A loop phenylalanine, lying between the strands and the helices of the binding site, is the landmark of this surface on the mitochondrial ATP synthase delta subunit from Saccharomycetales. Facing it is a 64-residue helical minibinder. All structures and outcomes here are computed, and none is measured.

Target sequence: MFRQSLRSIARTRTGTIGVRTYAEAVNPDVLKVSLVAPHQAIFTNKEVSQVNLPASSGEMGVLANHVPTVEELAPGVVEVIESSGTASKYFVSGGFASILPGSKLSISTVEAHPLDAFSSENIKSLLAEAQKNASSADETVAAEAAIEIEVLEALQAAVH

Starting binder: SRLEELLRFMEPYGGDEAEARKIFREAERFAERYGMSPAEKERFLHGIMATLKVVYVNRAARAQ

The predicted pose of the binder on its target:
């Protein structure tokens, strides 16, 4: 196994350079997630094993050392998996995830709700009403119902 | 507006009007920050309204 550790650290004799190293304790092998709404920080730099995101491009999993990128989120579930195996699931209606250098993940949303805050019964009731409104002769009512159906179907799938 | 529509919907459920107004203010700012098109913004605000409808119905059911 080749090792490319820090050979540069000790080069100096130092004449002028004695080497002074100021260690910043960034461990890129540990994924840290922040999930933040404007008035609520749900996670702040929490150490986790994996985060699953409802990216608009499709479901994606984020682990430590993921390449930096920005992803737009569709309505769906953000799932945070700790090293213990404990999973926390939050429904977001949209947002953005920034995967940053150093294994940092920042999720910005306007709202995020734990899934156990939702009842399948209430979702089903609202979905039935939205489906009825999608058949309305009022074009505005019908178009708005289609958007509601998309969100309610995502919630139903998440809570099922 | 989507906010006014939500406020009318949640009236019989006793939802948190101050919370809903705050969320929609932040959603407008969020849409501007990320450069959403008018169509993207409308869809975004509508999705927030749909989500909050479920939240407030569920809270009312739990509060009895």
């Amino acid at each position: 196994m080749f090792r490319q550790s820090l050979r540069s650290i000790a080069r100096t004799r130092t004449g002028t350079i004695g080497v002074r190293t100021y260690a910043e304790a960034v461990n890129p092998d540990v994924l840290k997630v922040s999930l933040v709404a404007p008035h609520q920080a749900i996670f702040t730099n929490k150490e986790v094993s994996q985060v699953n995101l409802p990216a608009s491009s499709g479901e994606m999993g984020v682990l430590a050392n993921h390449v930096p990128t920005v992803e737009e989120l569709a309505p769906g579930v953000v799932e945070v998996i700790e090293s213990s195996g404990t999973a926390s699931k939050y429904f977001v209606s949209g947002g953005f995830a920034s995967i940053l250098p150093g294994s940092k993940l920042s999720i910005s949303t306007v709202e995020a709700h734990p899934l156990d805050a939702f009842s399948s019964e209430n979702i089903k009731s609202l979905l039935a009403e939205a489906q009825k409104n999608a058949s309305s002769a009022d074009e505005t009512v019908a178009a708005e119902a289609a958007i509601e159906i998309e969100v309610l179907e995502a919630l139903q799938a998440a809570v099922h | 507006s989507r906010l006014e529509e939500l406020l009318r919907f949640m009236e019989p459920y006793g939802g948190d009007e101050a919370e809903a107004r705050k969320i929609f203010r932040e959603a407008e700012r969020f849409a501007e920050r990320y450069g959403m098109s008018p169509a993207e913004k409308e869809r975004f605000l509508h999705g927030i309204m749909a989500t909050l409808k479920v939240v407030y119905v569920n809270r009312a059911a739990r509060a009895q």

That phenylalanine is target Phe118. The binder's third helix runs past it and along an acidic helical stretch bearing Glu144, Glu148 and Glu150. Its second helix covers the strands and loops around target Phe96 and Val110. Each variant is compared with the parent sequence, meaning the best design so far.

## Asn58 to His

Mutating binder Asn58 to His, in the third helix, leaves predicted affinity about the same. The asparagine rests against target Phe118 and hydrogen bonds to Asn122 and the Ala117 backbone. Histidine lies against Ala117 and Phe118 and bonds to the Asp116 backbone, which binder Arg62 releases. The exchange appears roughly even, and Asn58 stays.

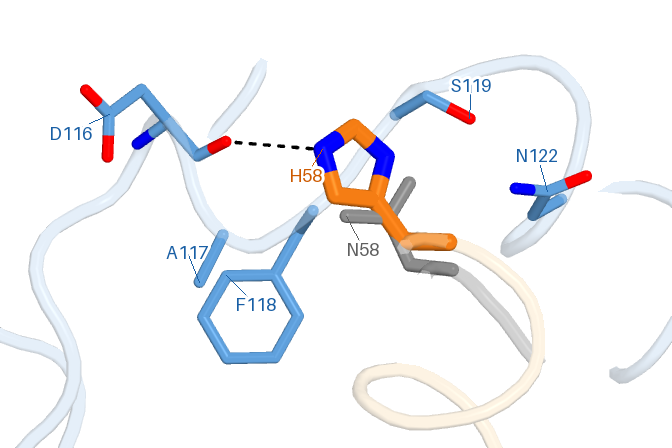
Asn58 to His beside target Asp116, Ala117, Phe118 and Asn122, with the old side chain gray, the new one orange and target residues blue. Throughout, dashed lines are the polar contacts of just the one model drawn; the discussion ignores those that don't recur across predictions.

## Tyr34 to Leu

Predicted affinity is lower when binder Tyr34, in the second helix, becomes Leu. Both side chains touch target Phe96, but binder Phe30 loses target Thr109 and binder Leu52 loses target Glu111. The aromatic ring may seat this helix better than a branched side chain does, and Tyr34 is retained.

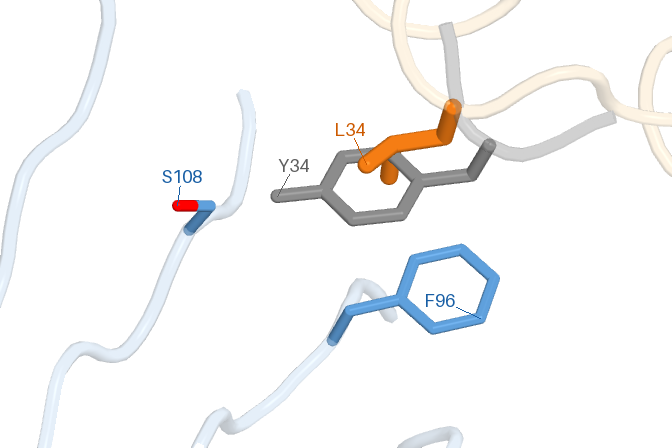
Tyr34 to Leu, with target Phe96 and Ser108.

## Arg43 to Asn

Changing binder Arg43 to Asn is expected to reduce affinity. From the third helix, arginine forms a salt bridge with target Glu150, whereas the short, neutral asparagine only grazes Ile147. Leaving that glutamate without its positive partner is the likely cost, and the mutation is dropped.

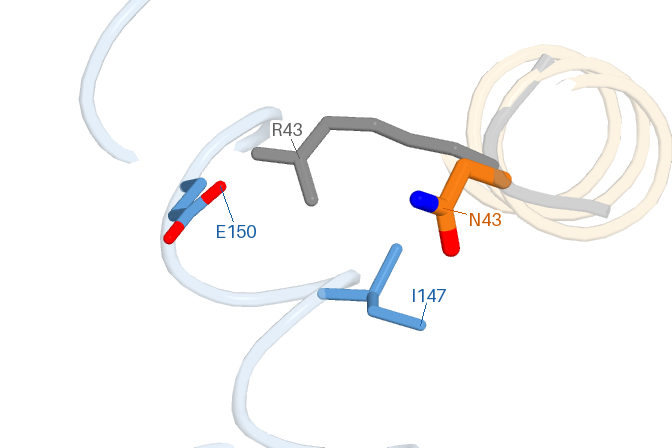
Arg43 to Asn, with target Ile147 and Glu150.

## Phe30 to Asn

With binder Phe30 mutated to Asn, in the second helix, predicted affinity is lower. The ring spreads across target Gly95, Phe96, Ser108, Thr109 and Val110, while asparagine only just reaches Val110. A small polar group probably cannot cover so broad a patch. The parent sequence keeps Phe30.

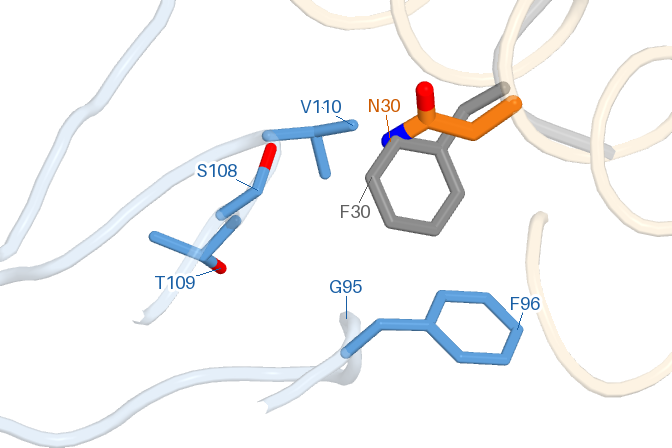
Phe30 to Asn, with target Gly95, Phe96, Ser108, Thr109 and Val110.

## Ile23 to Trp

Binder Ile23 to Trp, also in the second helix, makes little difference to predicted affinity. Isoleucine skims target Val110 and Glu111, and tryptophan makes fuller contact with both. However, binder Leu52 loses target Glu111 and binder Phe44 loses target Gly94, so gains and losses may cancel. Ile23 remains.

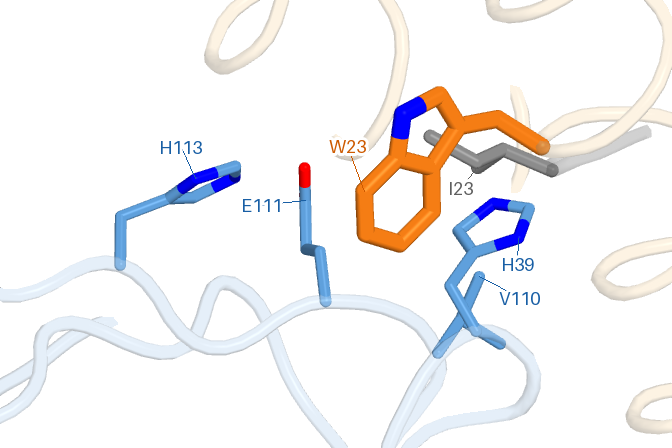
Ile23 to Trp, with target His39, Val110, Glu111 and His113.

## Ala50 to Asp

Mutating binder Ala50 to Asp is expected to reduce affinity sharply. The alanine, midway along the third helix, sits against target Glu148 and Val151. The variant cannot be placed reliably on the target, so its contacts are unknown. Pressing a carboxylate against an acid and a nonpolar side chain is a plausible cause. The mutation is discarded.

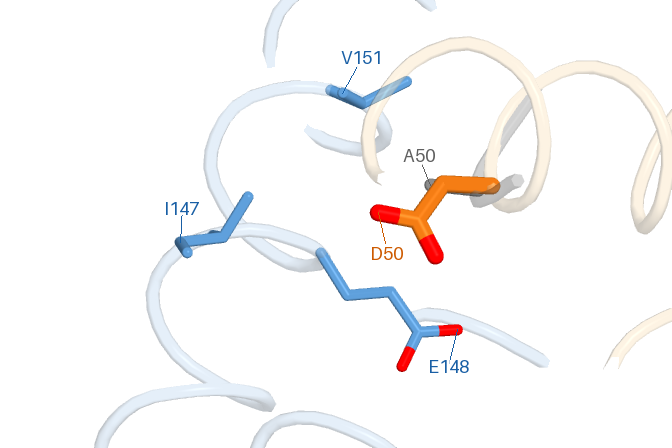
Ala50 to Asp, with target Ile147, Glu148 and Val151.

## Ala50 to Gly

Predicted affinity is lower for binder Ala50 to Gly. Without the methyl group, contact with target Val151 disappears and only a faint touch on Glu148 survives. Glycine also tends to destabilize helices, so both lost packing and added flexibility may contribute. The parent sequence is unchanged.

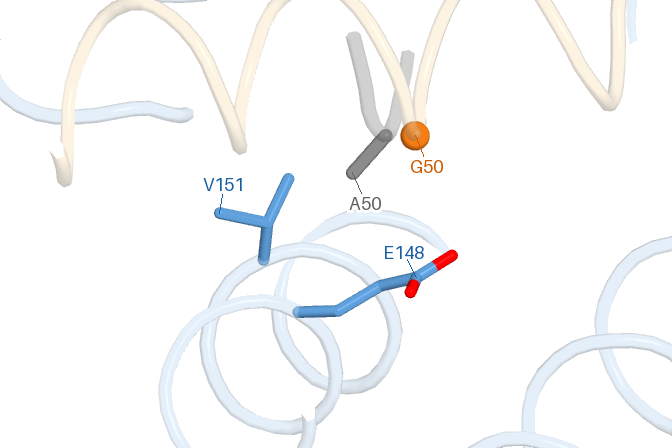
Ala50 to Gly, with target Glu148 and Val151.

## Glu26 to Asp

Shortening binder Glu26 to Asp, in the second helix, is expected to enhance affinity. Either acid lies against target Pro38 and hydrogen bonds to His39, so the local contacts do not explain the gain. Farther away, binder Arg2 adds packing against target Glu144, and binder Asn58 against target Ala117, perhaps through a small shift in seating. Asp26 joins the parent sequence.

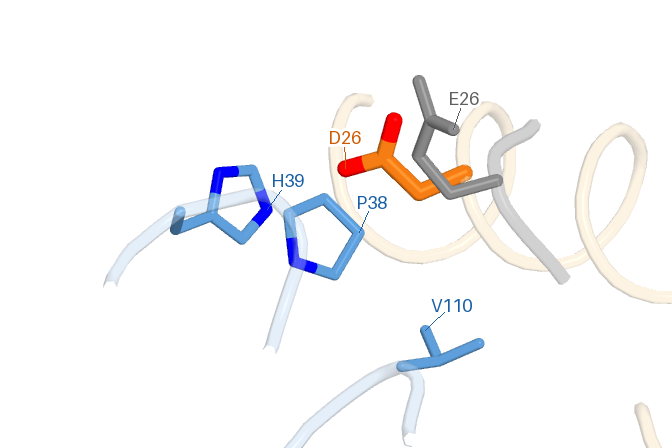
Glu26 to Asp, with target Pro38, His39 and Val110.

## Asn58 to Phe

For binder Asn58 to Phe, predicted affinity is much lower. The ring still meets target Phe118, but gives up the hydrogen bonds to Asn122 and to the backbone of Ala117 and Ser119. Binder Phe9 and Val57 also part from target Leu126 and Asn122, respectively. Since histidine makes a backbone bond and is tolerated, this loop seems to need a polar partner. Asn58 is kept.

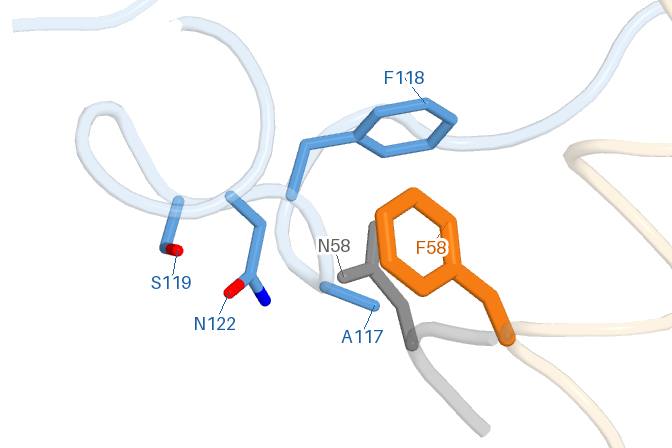
Asn58 to Phe, with target Ala117, Phe118, Ser119 and Asn122.

## Ala50 to Val

Mutating binder Ala50 to Val is expected to enhance affinity greatly. Valine keeps the contacts with target Glu148 and Val151 and extends to Leu152, although binder Lys53 loses its salt bridge to Glu148. Read alongside glycine and aspartate, this suggests a nonpolar recess that alanine only partly fills. Val50 is carried forward with Asp26.

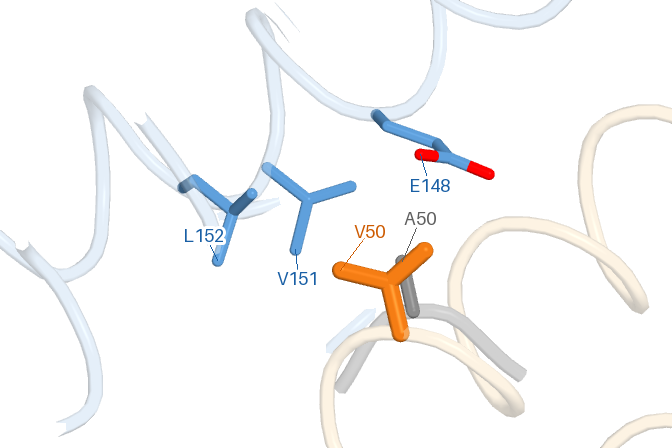
Ala50 to Val, with target Glu148, Val151 and Leu152.

## Arg2 to Lys

Predicted affinity holds steady when binder Arg2, in the first helix, becomes Lys. Both positive side chains form a salt bridge with target Glu144, and the rest of the interface looks the same. The parent sequence retains arginine.

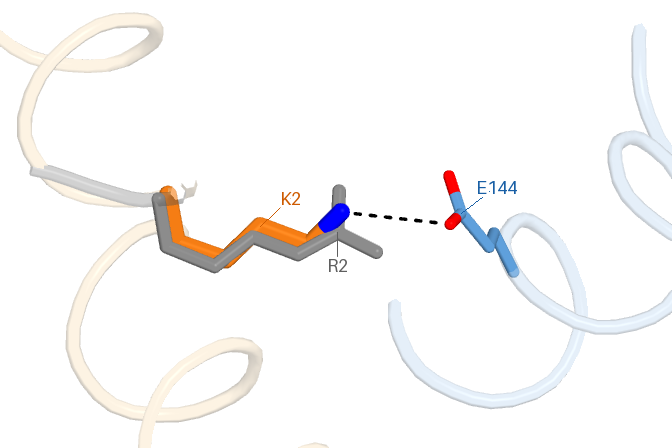
Arg2 to Lys, with target Glu144.

## Gly47 to Arg

With binder Gly47 mutated to Arg, in the third helix, predicted affinity is higher. Glycine scarcely reaches target Ser93 and Val151. Arginine lies along Pro75 and Val151 and forms a salt bridge with Glu150, taking over from binder Arg43. Because one bridge replaces another, the gain may come from added packing or a better placed charge. Arg47 enters the parent sequence.

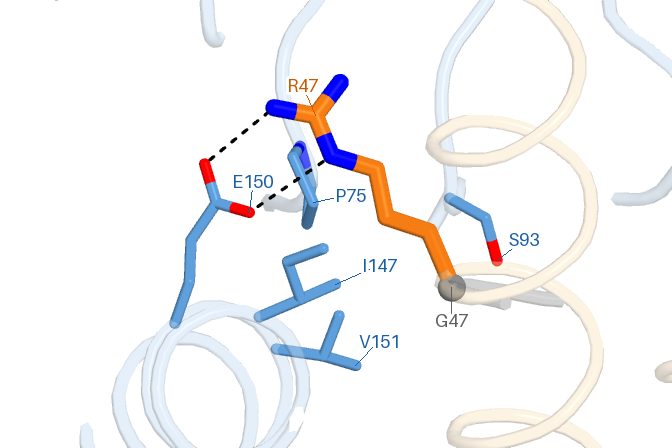
Gly47 to Arg, with target Pro75, Ser93, Glu150 and Val151.

## Val54 to Leu

Binder Val54 to Leu, in the third helix, is expected to leave affinity much as it is. Valine nestles among target Phe118, Leu126 and Leu155. Leucine keeps Phe118 and Leu126 but trades Leu155 for Asn122 and Ile123, while binder Val57 loses its contact with that asparagine. The extra bulk seems merely to redistribute the packing, and Val54 stays.

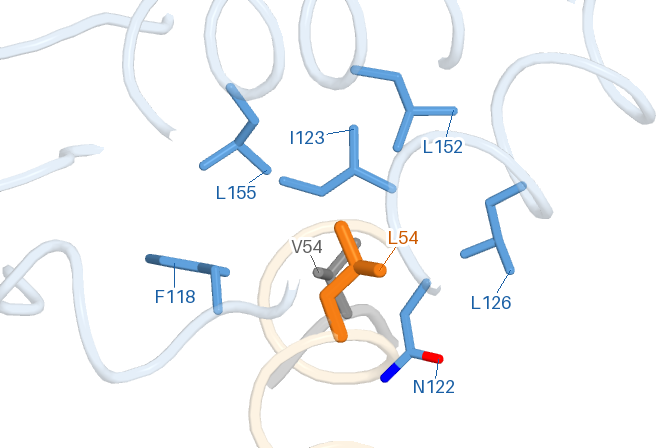
Val54 to Leu, with target Phe118, Asn122, Ile123, Leu126 and Leu155.

## Arg2 to Met

Changing binder Arg2 to Met has no clear effect on predicted affinity. The salt bridge with target Glu144 vanishes, and methionine finds no lasting contact in its place. That charge pair therefore seems to contribute little, as is common for bridges open to solvent. The mutation is not adopted.

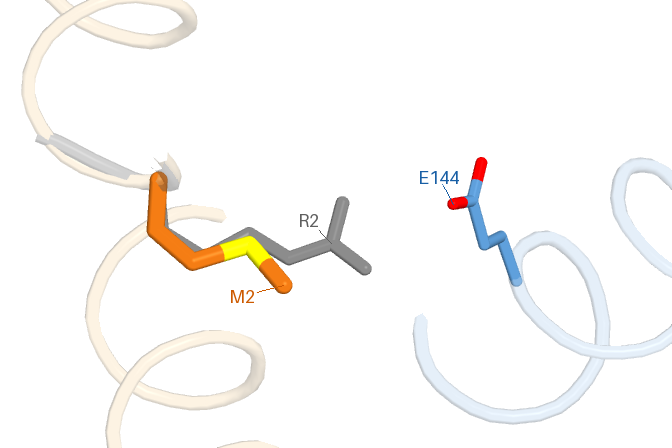
Arg2 to Met, with target Glu144.

## Phe30 to Arg

Predicted affinity is far lower for binder Phe30 to Arg. Arginine touches target Ser108 and Val110 and hydrogen bonds to Ser108 and the Thr109 backbone, but abandons Gly95 and Phe96. Binder Thr51 also loses its hydrogen bond to target Ser93. As with asparagine, a polar side chain appears a poor substitute for the flat nonpolar ring, so Phe30 remains.

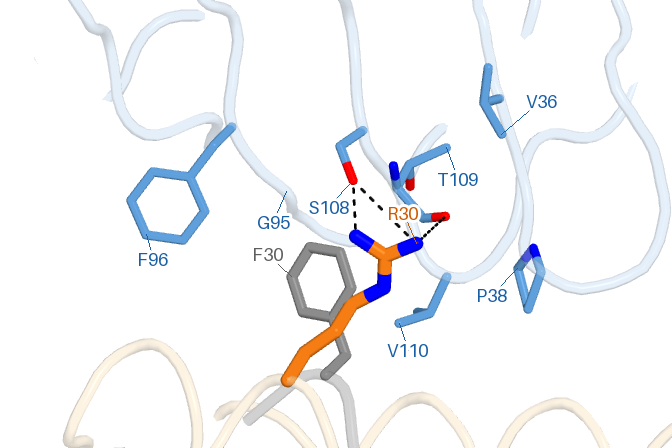
Phe30 to Arg, with target Gly95, Phe96, Ser108, Thr109 and Val110.

## Ile23 to Val

Trimming binder Ile23 to Val leaves predicted affinity essentially unchanged. Both side chains only brush target Val110 and Glu111. Together with the tryptophan variant, this suggests a peripheral position that accepts nonpolar residues of quite different sizes. Ile23 is retained.

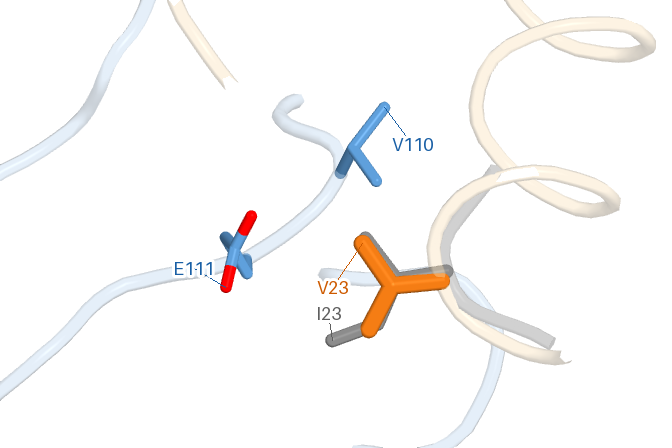
Ile23 to Val, with target Val110 and Glu111.

## The final design

The best design combines Glu26 to Asp, Gly47 to Arg and Ala50 to Val. Its predicted affinity is much higher than that of the starting binder, and its interface is modelled with confidence.

Final binder: SRLEELLRFMEPYGGDEAEARKIFRDAERFAERYGMSPAEKERFLHRIMVTLKVVYVNRAARAQ

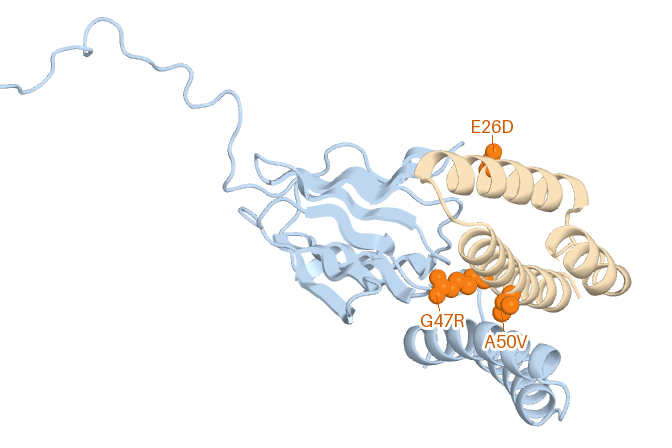
The whole final complex, with the target pale blue, the binder pale orange and the mutated side chains Asp26, Arg47 and Val50 as orange spheres.

## What this target wants from a binder

The predictions favor nonpolar anchors on both the second and third helices. Over the target's strands, that means aromatic rings, with binder Phe30 spanning the patch around target Phe96 and Val110 and binder Tyr34 beside it. Against target Val151 and Leu152, binder position 50 does best with valine among the residues tried. Nearby, either valine or leucine at binder position 54 suits target Phe118 and Leu126.

Around these anchors, the predictions favor well placed polar groups. Target Glu150 prefers an arginine partner, particularly one at binder position 47 that can also lie along the surface. Aspartate outranks glutamate at binder position 26, opposite target His39. Binder position 58 calls for a side chain, such as asparagine or histidine, that hydrogen bonds to the backbone of the target's Phe118 loop.

Binder positions 2 and 23 tolerate the mutations tried. The choices predicted to weaken binding are aspartate or glycine at 50, asparagine or arginine at 30, phenylalanine at 58, leucine at 34, and asparagine at 43 while that position supplies the salt bridge to target Glu150.